User: The target is alanyl-tRNA synthetase from Alphaproteobacteria.

Target sequence: MYADNTLTPREAIRLCALGTLAAKPMAYDDVVFAVRHFVSRVTGPSLDLMGESVELLKFESLVEETEINGETLLQITDQGRDVLGTLMRTNLRAGSGDINDLVMALKIKFLEFLPEGDQRAQAEILIETCESELARLDDLRAHHEEASRHLAEWLDIEIQMLEHRLNWLNALRSEISDKDGSRKSA

Starting minibinder: MSDSEKKEERRKKLEKLEKLKKLFIKIYYEFIDEIEDPEQRDLFIELFKENMKDIEDLMKKIKEEEQ

Model: All structures and binding effects here are computed, not measured, and may be mistaken.

User: What does F24Y, in the binder's first helix, do?

Model: It is predicted to bind far more weakly. F24 rests against the target's M50, E52 and S53, while the tyrosine version cannot be placed reliably. The site may have little room for an added hydroxyl.

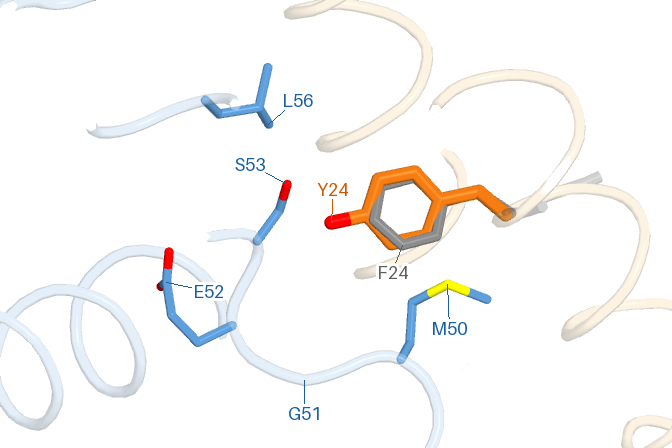
F24Y near target M50, E52 and S53, with the old side chain gray, the new one orange and target residues blue. Dashes in these pictures mark polar contacts in a single prediction; the discussion ignores those that don't recur across predictions.

User: How about F44I with F48R, in the second helix?

Model: The calculation strongly disfavors the pair. F44 covers target S46, L49 and M50, and F48 also touches M50. No dependable complex emerges once both rings are gone. Losing that nonpolar cover could explain it, though this round cannot separate the edits.

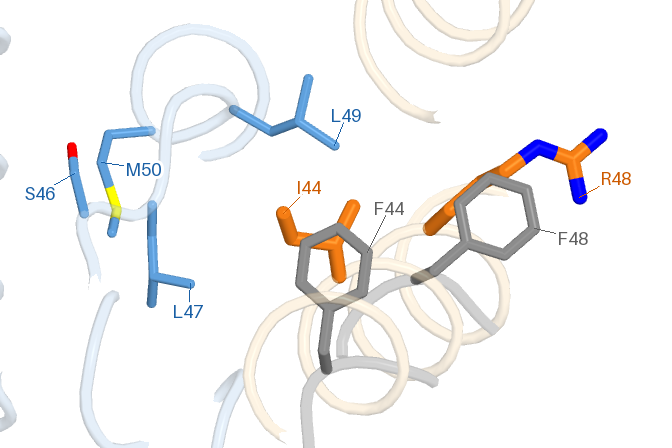
F44I and F48R near target S46, L49 and M50.

User: And F44K alone?

Model: It ranks far worse, again with no trustworthy binding geometry. A flexible, charged lysine is probably a poor substitute for a ring against the target's greasy L49 and M50.

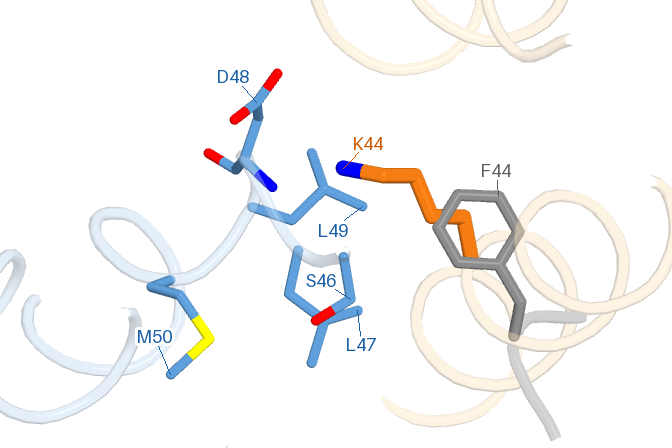
F44K near target S46, L49 and M50.

User: What about F48N alone?

Model: Predicted binding is much weaker, and the binder's placement is uncertain. F48's only target partner is M50, but a small polar amide seems unable to replace it. The ring may also support the binder's own fold. The starting design remains the running best.

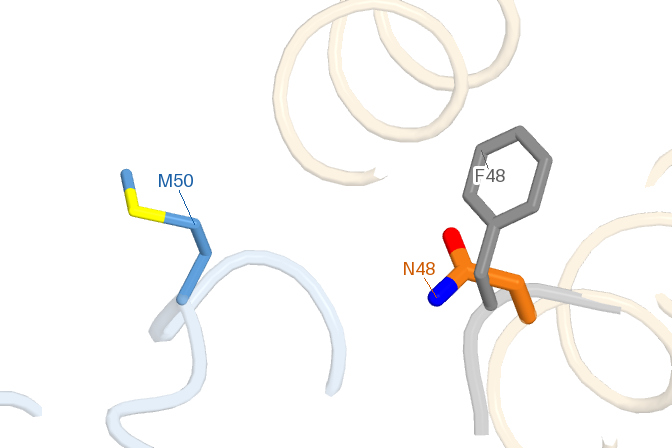
F48N near target M50.

User: What happens with M1P and L43D?

Model: This design is favored and becomes the running best. Position 1, at the binder's tip, has no lasting target contact either way. In the second helix, L43 touched target P9; D43 keeps that contact, reaches I99 and hydrogen-bonds to Y2. The binder's E39 also stops pressing against the like-charged target D98. These changes suggest D43 matters more, but it is not tested alone.

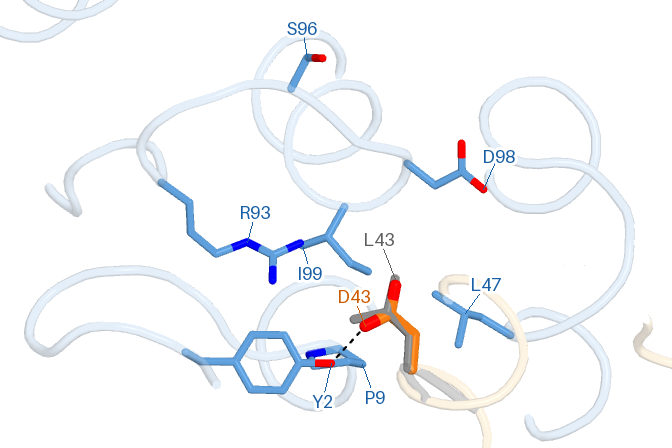
L43D near target Y2, P9, D98 and I99.

User: Next, F31N in the first helix and N51L in the second?

Model: Together they are predicted to bind more tightly, so both join the running best. N31 touches target L49, as F31 did. N51 only grazed target M50, S53 and L56, whereas L51 settles against M50 and S53. Better nonpolar packing there is a plausible cause, though the credit belongs to the pair.

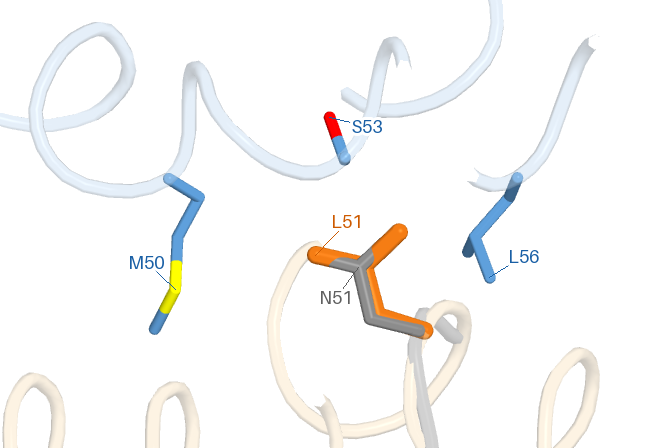
N51L near target M50, S53 and L56.

User: How do F24H and the second-helix edit E50W fare?

Model: They rank worse than the running best. H24 keeps the phenylalanine's partners and adds a hydrogen bond to the backbone of target S53. The binder's E50 touched target T8 and R10 and hydrogen-bonded to T8, but W50 retains only the R10 contact. Either that lost bond or the more polar ring at 24 could be responsible.

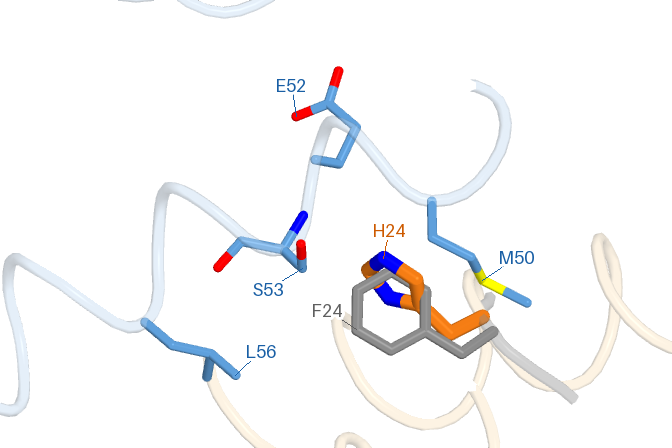
F24H near target M50, E52 and S53.

User: What does L51Y do?

Model: It ranks about the same, so L51 stays. Tyrosine keeps target M50 and S53, reaches R10 and L56, and hydrogen-bonds to S53. However, the binder's L47 loses target M50 and its I55 loses target L56. The larger ring appears to redistribute contacts without a net gain.

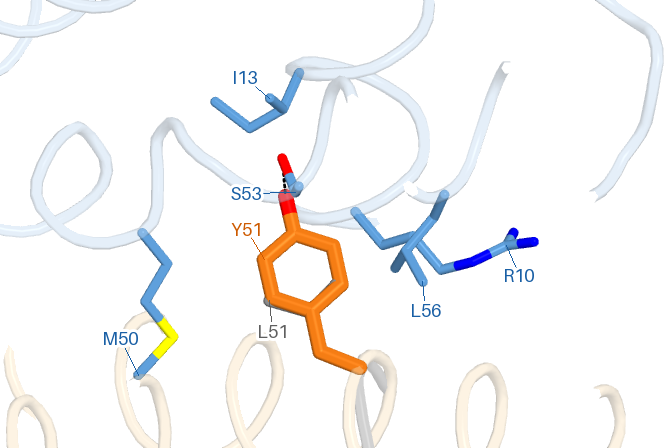
L51Y near target R10, M50, S53 and L56.

User: And F24S with L47W, in the binder's second helix?

Model: That combination is heavily disfavored. S24 holds none of F24's target contacts. The binder's L47 lay among target P9, R10, L47 and M50; tryptophan keeps only M50 of these and turns to S53. It hydrogen-bonds to S53 and the M50 backbone, but that apparently cannot make up for the packing lost at both positions.

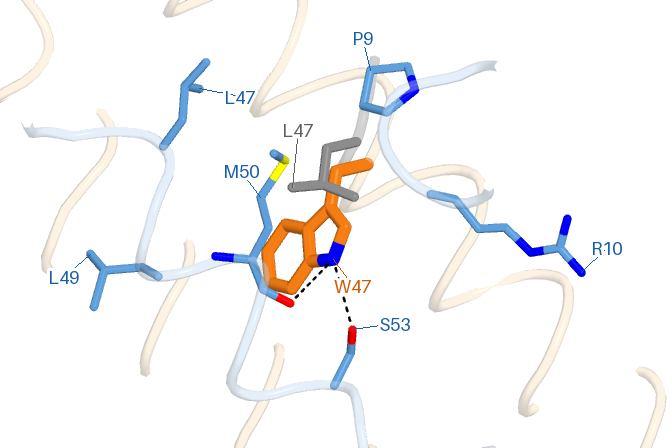
L47W near target P9, R10, L47, M50 and S53.

User: What about K16R, in the first helix?

Model: Tighter binding is predicted, and R16 enters the running best. K16 touched target F59 but sat near the like-charged K58. Arginine keeps F59, avoids that close approach and forms a salt bridge with target E55. The charge is unchanged, so the gain probably comes from its longer reach and broad charged tip.

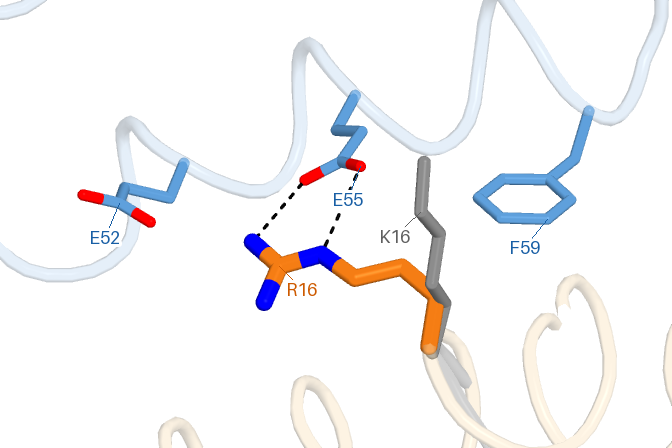
K16R near target E55 and F59.

User: How does D43W compare?

Model: It ranks far worse. D43 touches target P9 and I99, while tryptophan trades I99 for V42. Farther away, the binder's F24 and I27 both lose target M50, which suggests the bulky ring shifts the whole binder.

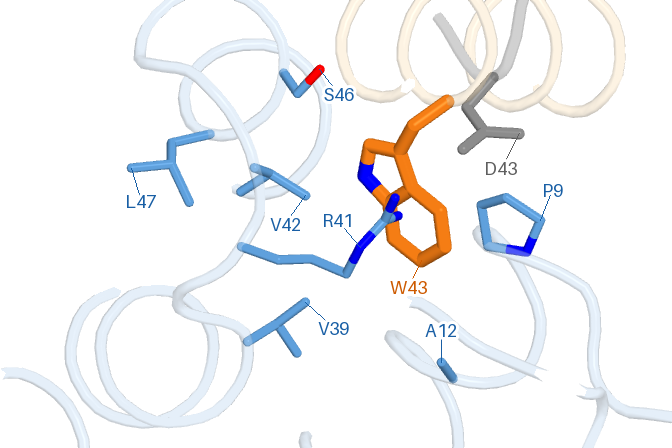
D43W near target P9 and V42.

User: What if the first helix takes L20F and F24W?

Model: The calculation disfavors this by a wide margin. L20 lay against target E55, and F24 against M50, E52 and S53, but the new design has no reliable docked arrangement. Enlarging side chains one turn apart may crowd the interface, although neither edit is isolated.

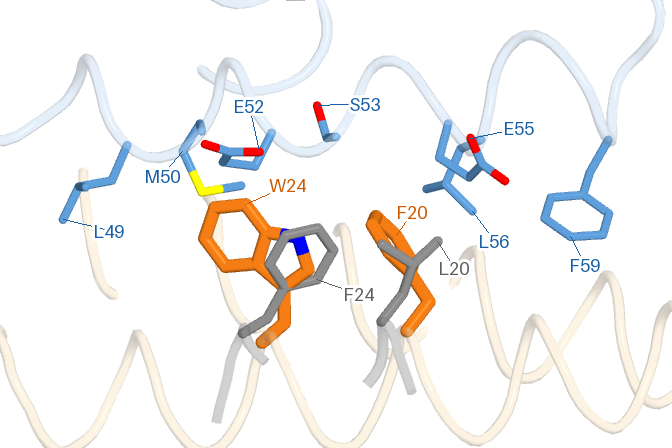
L20F and F24W near target M50, E52, S53 and E55.

User: What does F24Y do on the current running best?

Model: Here too it is predicted to bind far more weakly. Y24 keeps target M50 but exchanges its packing with E52 and S53 for hydrogen bonds to their backbone. The binder's L23 also loses target E52. Accommodating the hydroxyl seems to cost more than those bonds return.

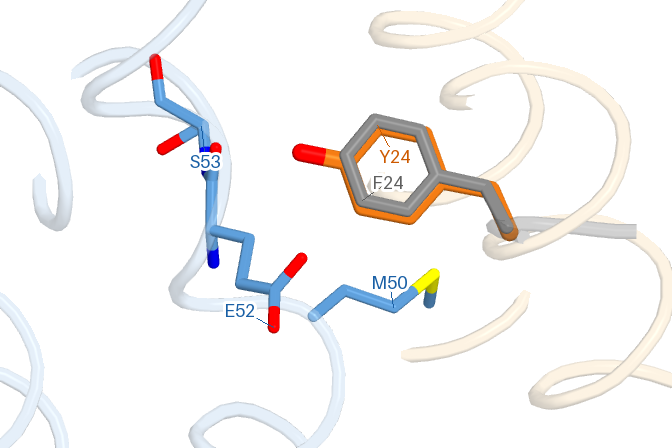
F24Y near target M50, E52 and S53.

User: And E46N, in the second helix?

Model: The ranking is essentially unchanged, and E46 is kept. Glutamate leans on target P9, whereas the shorter asparagine only brushes T8 and P9. Neither that contact nor the charge seems essential.

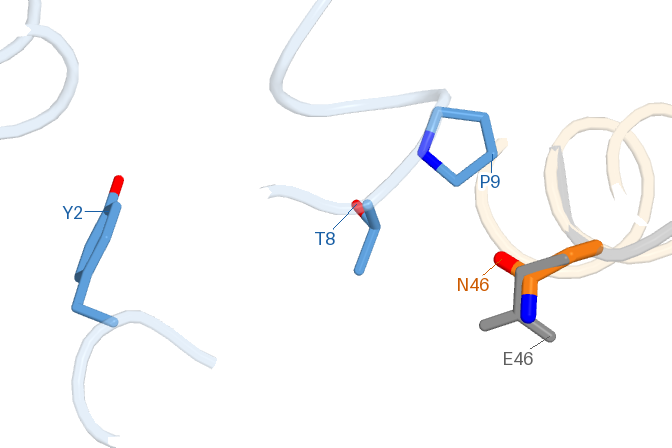
E46N near target T8 and P9.

User: What about D43I with L51V?

Model: The pair ranks far worse. I43 keeps target P9 but swaps I99 for target L47, and the shorter V51 keeps S53 but loses M50. Both new residues branch close to the backbone, which helices tend to accommodate less well. Either edit could account for the drop.

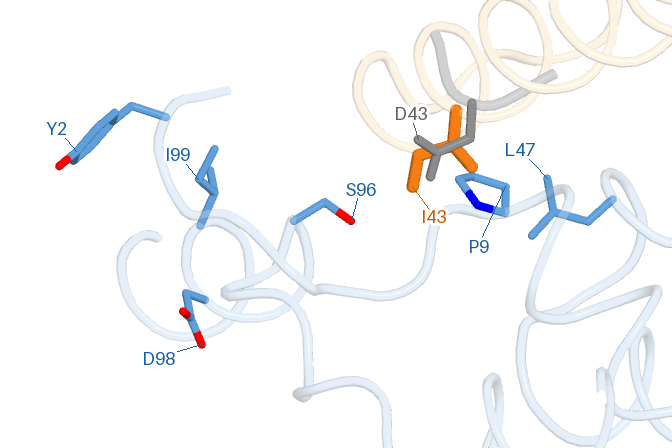
D43I near target P9, L47 and I99.

User: Which design comes out best overall?

Model: The one carrying M1P, K16R, F31N, L43D and N51L. It ranks far better than the start, and its interface is modelled with confidence.

Final sequence: PSDSEKKEERRKKLERLEKLKKLFIKIYYENIDEIEDPEQRDDFIELFKELMKDIEDLMKKIKEEEQ

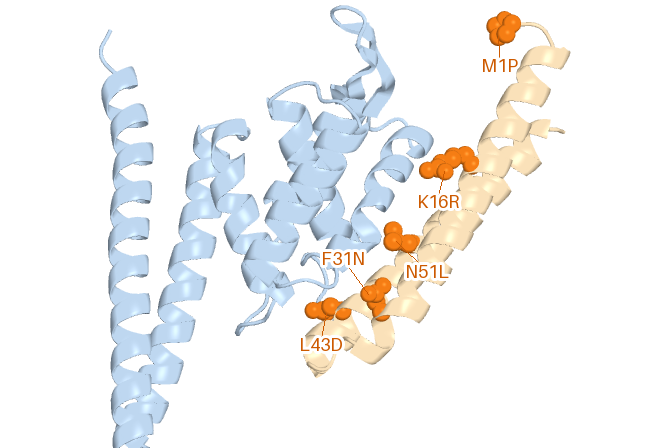
The final complex, with the target pale blue, the binder pale orange and side chains that differ from the start as orange spheres.

User: So what does this target want from a binder?

Model: The predictions favor nonpolar cover around target L49 and M50, supplied by the binder's F24, I27, F44, L47, F48 and L51. Phenylalanine is preferred at 24, 44 and 48: every design replacing one ranks worse, although only F24Y, F44K and F48N are tested alone. Position 51 takes leucine or tyrosine about equally well, and 31 needs no ring, at least alongside L51.

Around that core, the calculation favors arginine at binder position 16, facing target E55 and F59, and a small polar aspartate at 43, beside target P9 and I99. The binder's E50 hydrogen-bonds to target T8 and its D54 forms a salt bridge with R10, though neither is tested separately. Position 46 tolerates asparagine.

The predictions argue against bulk at 43, charged or small polar residues in place of the core rings, and giving up snug packing for extra hydrogen bonds.